# Side-chain swaps in a nanobody directed at a human BTB domain

The starting design was a 115-residue nanobody (VHH) modelled against the BTB domain of the human SANT and BTB domain regulator of class switch recombination, with its CDR2 lying along a target strand.

Target sequence: MVIHVCDEAKNLKEDFTCPRDLLISEMKYFAEYLSMDAQRWEEVDISVHCDVHIFNWLIKYIKRNTKENKDCEMPTLEPGNVISILISSEFLKMDSLVEQCIQYCHKNM

Starting design: QLQLVESGGGLVQAGGSMRLSCAASRNIDDLVMGWHRQAPGKQRELVAKIDNLAEAYADSVKGRFTISRDNTKNTVYLQMNSLKVEDTAVYYCAALDKSNNRLYWGQGTQVTVSS

Structure prediction before any mutation:
């Protein structure tokens, strides 16, 4: 499915493609948001308000074990991104990533 | 309990515009609010939905319809532009309470687009 990401603060827009089942399994927000409908996702246009660069990082992260990720660099937590990733992962209900961000902050601060 | 009351429906000529409103009986901050529609002899389908983070539209209405909300008034709106005869349906307001997975429906409002 295609996700339109809009970052109004930076006036940036970017589209991301992700398998529906992967999105639902890795981001509980989408599992809950989509429980309202029984229709096919190719027939729905969804826009998410998020930092485009952070969402790009998150998409790479959830694809970490897929075939399409063989030649992609693994995204890493860094002092410059960990707080933003923590905030977004909390909104998207990515419990494992939230815990990883907390542990990163504990070990590196 | 959550009650939803739609208003704003009626008769409009093709190419025209109409705005639907849905007033909720309680705070909508943590709800997924939406509009569905059902044409005669067809299944109910999603038109649009919105929460704090995202909005979604059926492909058939993208670029013509805009969903919005005013949380201070517990109200969600559907602005419908460039209306087509195929948009003729009963439009239902819907709300999903994610804390208990309950889906609530309004009574519906008729929208008729004439050529």
């Amino acid at each position: 499915m295609v996700i339109h990401v809009c970052d109004e603060a930076k006036n940036l827009k970017e589209d991301f493609t992700c398998p529906r089942d992967l999105l639902i399994s890795e981001m509980k927000y989408f599992a809950e948001y989509l429980s309202m409908d029984a229709q096919r996702w190719e027939e729905v246009d969804i826009s998410v308000h998020c930092d485009v660069h952070i969402f790009n990082w998150l998409i790479k992260y959830i694809k970490r074990n897929t075939k399409e990720n063989k030649d992609c660099e693994m995204p890493t937590l860094e002092p410059g991104n960990v707080i933003s990733i923590l905030i977004s992962s909390e909104f998207l209900k990515m419990d494992s990533l939230v815990e990883q961000c907390i542990q990163y902050c504990h070990k590196n601060m | 309990q959550l009650q939803l009351v739609e208003s704003g429906g009626g008769l409009v000529q093709a190419g025209g515009s109409m705005r639907l409103s849905c007033a909720a009986s309680r705070n909508i901050d943590d709800l997924v609010m939406g509009w569905h529609r059902q044409a005669p002899g067809k299944q109910r389908e999603l038109v649009a939905k919105i929460d704090n983070l995202a909005e979604a539209y059926a492909d058939s209405v993208k670029g013509r319809f805009t969903i919005s909300r005013d949380n201070t008034k517990n109200t969600v709106y559907l602005q419908m532009n460039s209306l087509k005869v195929e948009d003729t349906a009963v439009y239902y307001c819907a709300a999903l309470d994610k804390s208990n997975n309950r889906l609530y429906w309004g009574q519906g409002t008729q929208v008729t687009v004439s050529s």

All structures and the effects of all swaps were predicted by computation, not measured. Residues are numbered sequentially along each chain, without an antibody numbering scheme.

Binder Leu53, Glu55, Tyr57 and Asp59 formed main-chain hydrogen bonds with target His49, Ser47, Asp45 and Glu43, respectively, and binder Lys62 made a salt bridge to target Asp45. On the target's neighbouring helical surface, Tyr29 was hydrogen-bonded to binder Asp51, and Tyr33 lay among binder Val32, Lys49, Asp51, Ala54 and Ala56. Target Met36 was surrounded by binder Val32, His36, Lys49, Leu96 and Leu103. Each round applied swaps to the binder, always starting from the best design so far.

## Round 1: Asp51Phe + Ala54His

When Asp51Phe + Ala54His was assessed, the binder was predicted to fall far short of the starting design. No reliable pose emerged. Phenylalanine cannot reproduce the hydrogen bond from Asp51 to target Tyr29, and histidine needs more room than Ala54 had occupied against target Tyr33 and Val48. Either change could have been responsible.

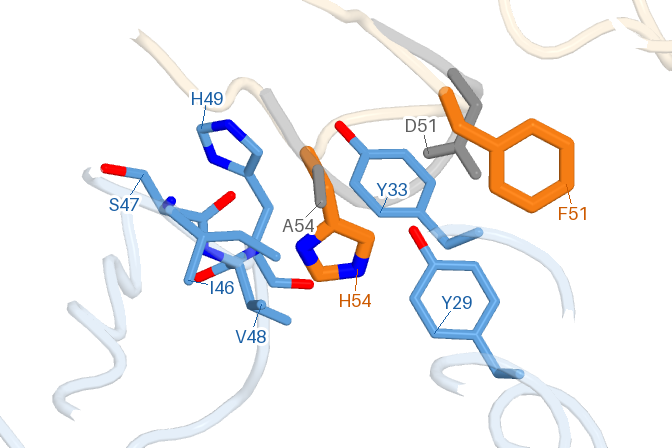
Asp51Phe + Ala54His laid onto the earlier pose near target Tyr29, Tyr33 and Val48, with old side chains gray, new ones orange and target residues blue. Only one of the repeated predictions is pictured each time, with dashes for its possible hydrogen bonds; the discussion ignores those that don't recur across predictions.

## Round 2: Asp51Gly + Leu96Val

With Asp51Gly + Leu96Val, predicted binding weakened sharply, and the binder could not be placed with confidence. Glycine removed the side chain that had met target Tyr29 and Tyr33, while valine shortened a hydrophobic neighbour of target Met36. Both swaps may have left gaps at the interface.

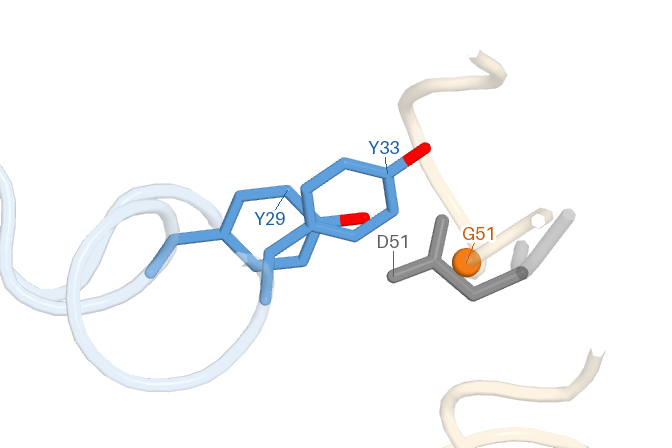
Asp51Gly beside target Tyr29 and Tyr33.

## Round 3: Val32Ile + Ala54Leu

Modelling indicated that Val32Ile + Ala54Leu greatly weakened the interface. Val32 had rested against target Tyr33 and Met36, and Ala54 against target Tyr33 and Val48. Both replacements stayed hydrophobic but added bulk, particularly leucine. Crowding was therefore plausible, although there was no dependable pose to confirm it.

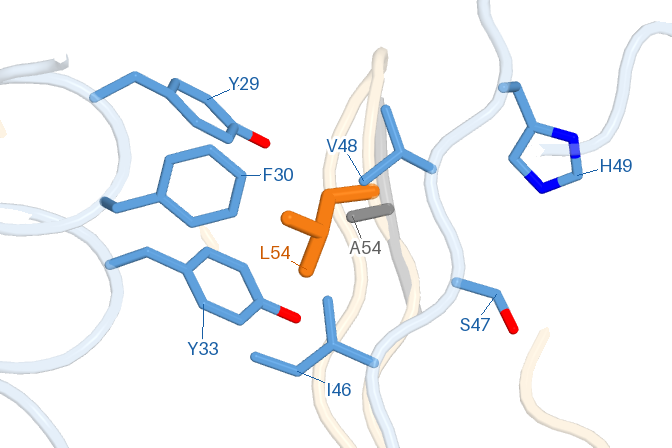
Ala54Leu among target Tyr29, Phe30, Tyr33, Ile46 and Val48.

## Round 4: Glu55Ile + Lys98Tyr

With Glu55Ile + Lys98Tyr applied, binding was expected to be maintained, and the swaps were not retained. Ile55 kept the main-chain bond to target Ser47 but lost glutamate's hydrogen bond to target His49 and its packing against both residues. Tyr98 settled against target Glu32, which lysine had only grazed. Either the gain offset the losses or neither mattered much.

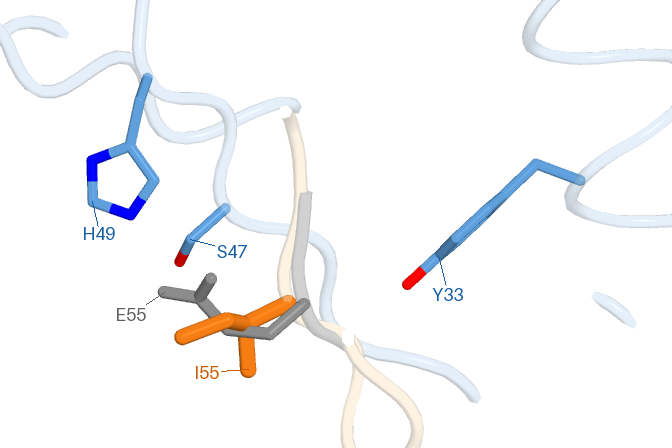
Glu55Ile beside target Ser47 and His49.

## Round 5: Leu53Val + Tyr57His

Benchmarked against the best design so far, Leu53Val + Tyr57His ranked about equally for predicted binding and was set aside. Val53 still touched target Tyr29 and exchanged target Val48 for Phe91, while some contacts with target Tyr33 and Met36 lapsed elsewhere. Both positions kept their main-chain bonds to the target strand, which may explain the tolerance.

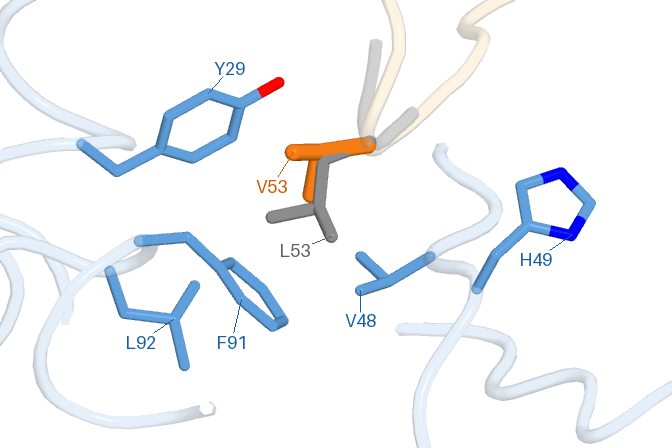
Leu53Val near target Tyr29, Val48, His49 and Phe91.

## Round 6: Lys49Ser + Leu53Ile

On assessment, Lys49Ser + Leu53Ile was predicted to outperform the starting design, and both swaps were carried forward. Ser49 gave up lysine's salt bridge to target Asp37 and its contact with target Met36, but remained hydrogen-bonded to target Tyr33. Ile53 lay against target Tyr29 and Phe91, where leucine had met Tyr29 and Val48, and binder Leu46 gained contact with target Asp37. A compact polar residue beside Tyr33 or a branched aliphatic one against the aromatic rings could have improved the fit.

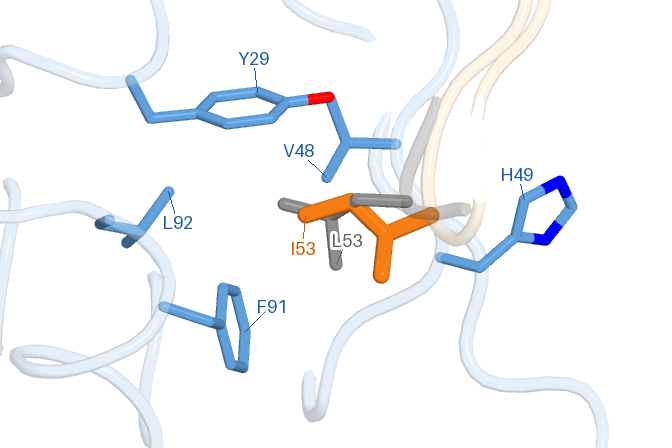
Leu53Ile near target Tyr29, Val48, His49 and Phe91.

## Round 7: Ile50Thr + Tyr57Asn

With Ile50Thr + Tyr57Asn, modelled binding fell far below that of the round 6 design. Thr50 made a backbone hydrogen bond to target Tyr33, which isoleucine had scarcely reached, and Asn57 kept the main-chain bond to target Asp45. The losses lay elsewhere: binder Ile53 left target Tyr29, and binder Glu55 lost its packing against target Ser47 and its bond to target His49. The larger original side chains may have helped hold CDR2 in shape.

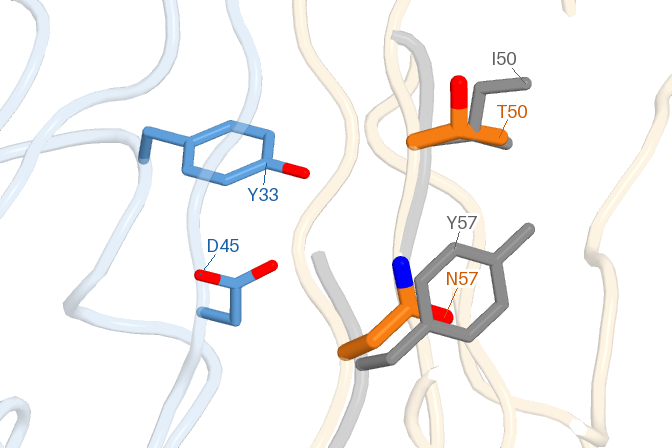
Ile50Thr + Tyr57Asn with target Tyr33 and Asp45.

## Round 8: Ile50Leu + Leu103Trp

The prediction was that Ile50Leu + Leu103Trp weakened the interface. Position 50 remained at the fringe of target Tyr33, and Trp103 met target Met36 as leucine had. However, binder Val32, Leu46 and Asp51 lost packing against target Met36, Asp37 and Tyr33, respectively. The large indole or the altered branching at position 50 may have disturbed their seating.

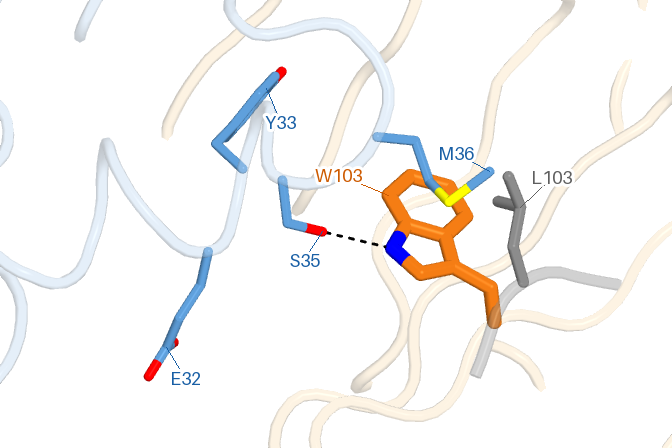
Leu103Trp beside target Glu32, Tyr33, Ser35 and Met36.

## Round 9: Ile53Leu + Ser99Arg

With Ile53Leu + Ser99Arg applied, predicted binding was essentially unchanged, and the round 6 design stayed in place. Leu53 returned from target Phe91 to Val48, and position 99 made no lasting contact as either serine or arginine. Because restoring leucine had no evident cost, the earlier gain probably owed more to Lys49Ser, provided that Ser99Arg was neutral.

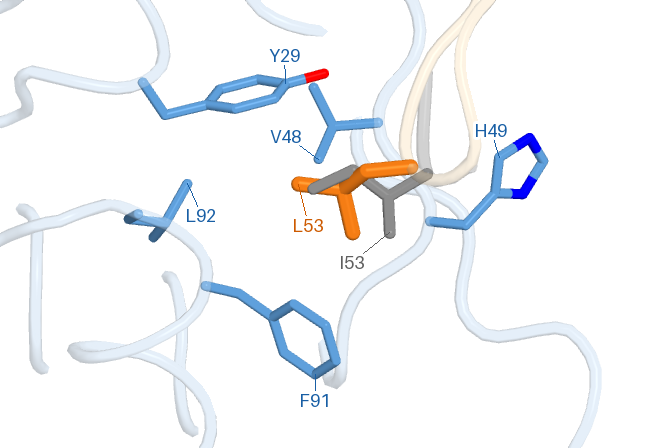
Ile53Leu near target Tyr29, Val48 and Phe91.

## Round 10: Asp51Glu + Leu103Phe

Compared with the best design so far, Asp51Glu + Leu103Phe ranked far lower for predicted binding and yielded no trustworthy pose. Glutamate preserved the charge, but its extra methylene may have spoiled the hydrogen-bond geometry at target Tyr29. An aromatic ring in place of Leu103, beside target Met36, could also have contributed.

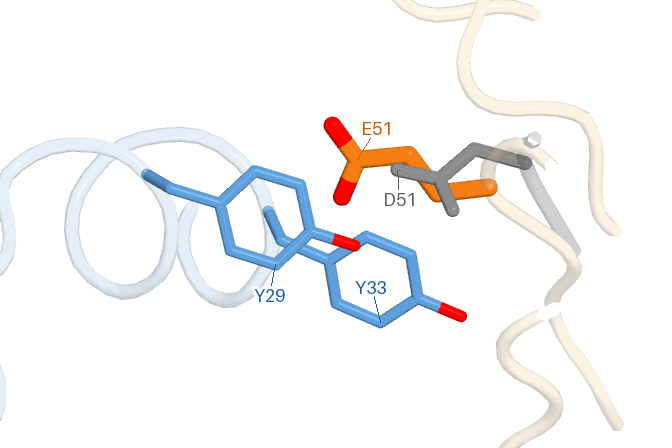
Asp51Glu laid onto the earlier pose, with target Tyr29 and Tyr33.

## Round 11: Ala54Thr + Asn101Gly

When Ala54Thr + Asn101Gly was assessed, the binder was predicted to outperform the best design so far, and both swaps were kept. Thr54 preserved alanine's contacts with target Tyr33 and Val48 and added a hydrogen bond to target Tyr29. Threonine offers a methyl and a hydroxyl in little space, which plausibly suited this site. Gly101 lost only a glancing contact with target Ser35, but it may also have relaxed CDR3, so the gain could not be assigned to one swap.

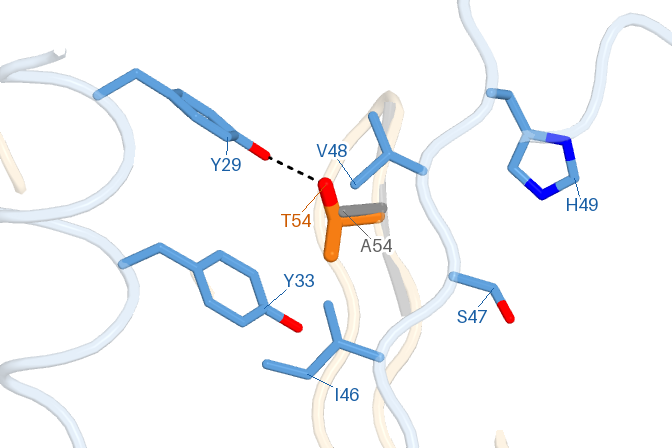
Ala54Thr among target Tyr29, Tyr33 and Val48.

## Round 12: Asp51Ser + Ile53Leu

With Asp51Ser + Ile53Leu, computed binding dropped steeply from that of the round 11 design. The binder adopted a different pose, in which both positions left target Tyr29 for the end of the target chain. Ser51 bonded to the backbone of target Met109, and Leu53 touched target Asn108 and Met109. Since leucine had been tolerated in round 9, losing aspartate was the likelier cause.

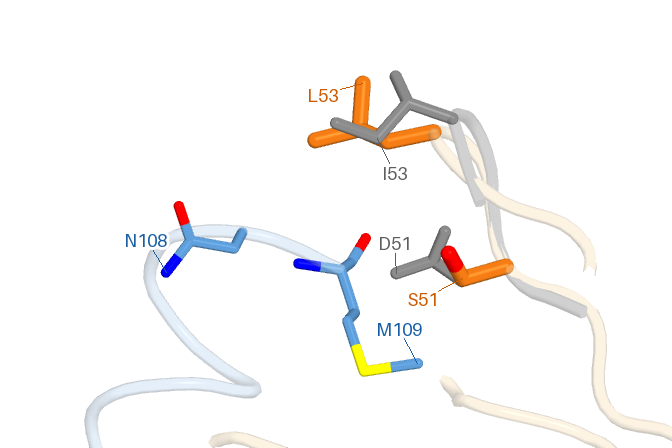
Asp51Ser + Ile53Leu near target Asn108 and Met109, with the old binder laid onto the new pose.

## Round 13: Gly34Leu + Ser49Asp

Modelling indicated that Gly34Leu + Ser49Asp severely weakened the interface, leaving the binder's placement uncertain. Gly34 had just brushed target Met36, and there may have been no room for leucine. Aspartate introduced a charge, possibly a poorly solvated one, where neutral Ser49 had hydrogen-bonded to target Tyr33.

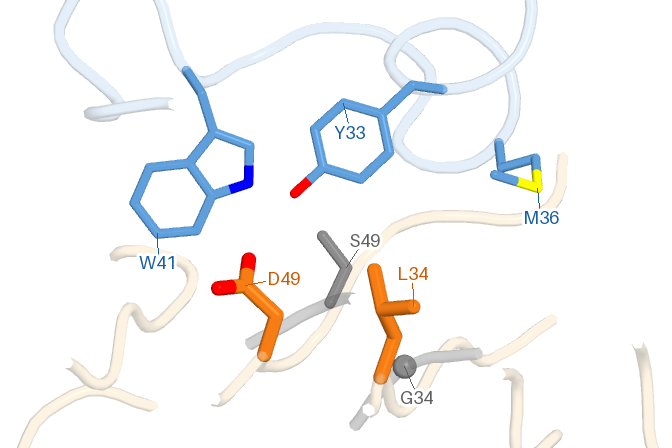
Gly34Leu + Ser49Asp with target Tyr33, Met36 and Trp41.

## Round 14: Thr54Ile + Ala56His

With Thr54Ile + Ala56His applied, binding was expected to be greatly reduced. Ile54 contacted target Tyr29, Phe30, Tyr33 and Ile46 but lacked threonine's hydrogen bond. His56 kept alanine's contact with target Ile46, reached target Val44 and bonded to the backbone of target Asp45. Meanwhile, binder Tyr57 lost its main-chain bond to Asp45, binder Asp59 approached that like charge, and binder Leu46 left target Trp41 and Val44. The added bulk appeared to gain local contacts at the expense of strand pairing.

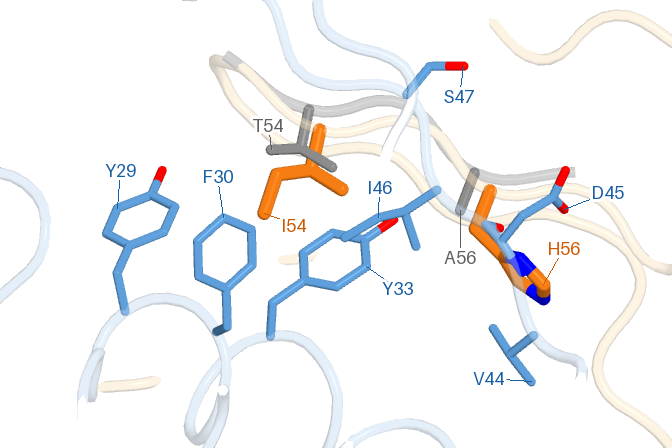
Thr54Ile + Ala56His among target Tyr29, Phe30, Tyr33, Val44, Asp45 and Ile46.

## Round 15: Glu55Asp + Ala56Thr

Benchmarked against the best design so far, Glu55Asp + Ala56Thr ranked far lower for predicted binding, with no convincing pose. The shorter aspartate might not have reached target His49, although that bond had been lost without net penalty in round 4. Suspicion therefore leaned toward threonine crowding the place where Ala56 had met target Ile46, though aspartate's poor fit to strands could also have mattered.

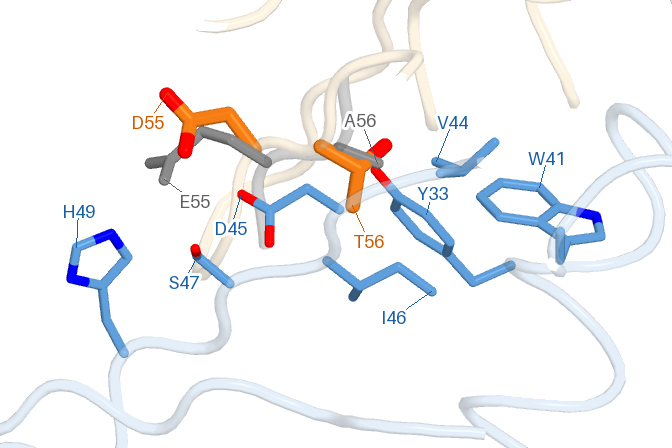
Glu55Asp + Ala56Thr laid onto the earlier pose, with target Ile46, Ser47 and His49.

## Round 16: Ser49Gly + Leu96Phe

On assessment, Ser49Gly + Leu96Phe was predicted to underperform the best design so far by a wide margin. The complex could not be modelled reliably. Glycine removed the hydroxyl that had bonded to target Tyr33, and phenylalanine may have been too large for the place Leu96 held against target Met36.

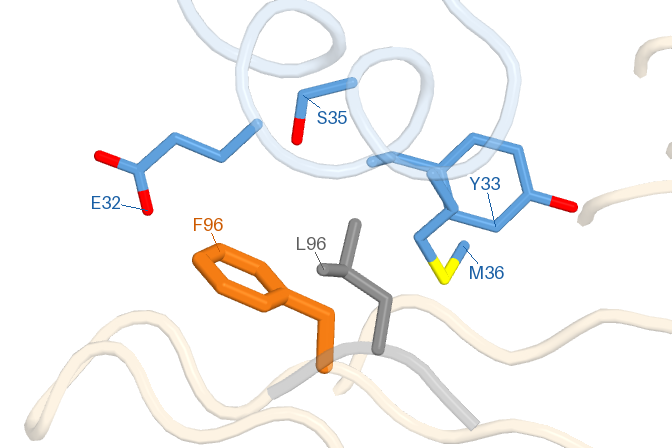
Leu96Phe beside target Glu32, Tyr33, Ser35 and Met36.

## Round 17: Val32Ile + Asn52Gln

With Val32Ile + Asn52Gln, predicted binding improved over the round 11 design, and both swaps were retained. Ile32 met target Tyr33 and Met36 as valine had, whereas Gln52 made less contact with target Phe91 than asparagine. Binder His36 gained a hydrogen bond to the backbone of target Met36, and binder Ser49 gained packing against target Tyr33. This suggested closer seating on the helical surface, although neither swap was tested alone. It also made Ala54Leu the likelier source of the loss in round 3.

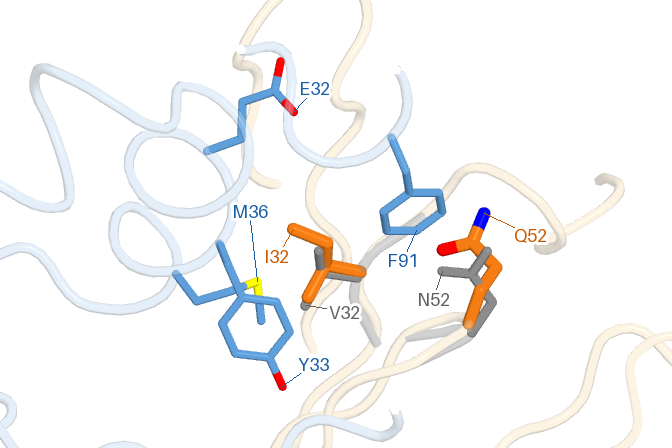
Val32Ile + Asn52Gln with target Tyr33, Met36 and Phe91.

## Val32Ile + Lys49Ser + Asn52Gln + Leu53Ile + Ala54Thr + Asn101Gly

The best design overall combined the swaps of rounds 6, 11 and 17. It ranked far above the starting design for predicted binding, and its interface was modelled with confidence.

Final design: QLQLVESGGGLVQAGGSMRLSCAASRNIDDLIMGWHRQAPGKQRELVASIDQITEAYADSVKGRFTISRDNTKNTVYLQMNSLKVEDTAVYYCAALDKSNGRLYWGQGTQVTVSS

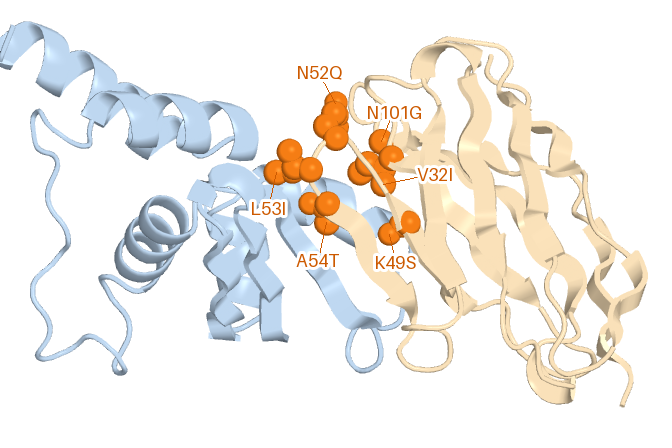
The whole final complex, with the target pale blue, the binder pale orange and side chains that differ from the start as orange spheres.

## What the predictions favored

The predictions favored a binder whose backbone at positions 53, 55, 57 and 59 paired with the target from His49 to Glu43, with binder Lys62 countering target Asp45. Side chains along this stretch had some latitude. Position 53 accepted leucine, valine or isoleucine, 55 accepted glutamate or isoleucine, and 57 accepted tyrosine or histidine.

Preferences around target Tyr29 and Tyr33 appeared stricter. The favored binder had aspartate at 51, where every variant with a replacement fared far worse, along with small hydroxyl-bearing residues at 49 and 54, isoleucine at 50 and alanine at 56. Target Met36 was best enclosed by binder His36 and medium-sized aliphatic residues at 32, 96 and 103.

Because swaps came in pairs, individual liabilities remained inferences. The predictions nevertheless argued against bulk at binder positions 34, 54 and 56, aromatic rings at 96 and 103, aspartate or glycine at 49, aspartate at 55 and asparagine at 57.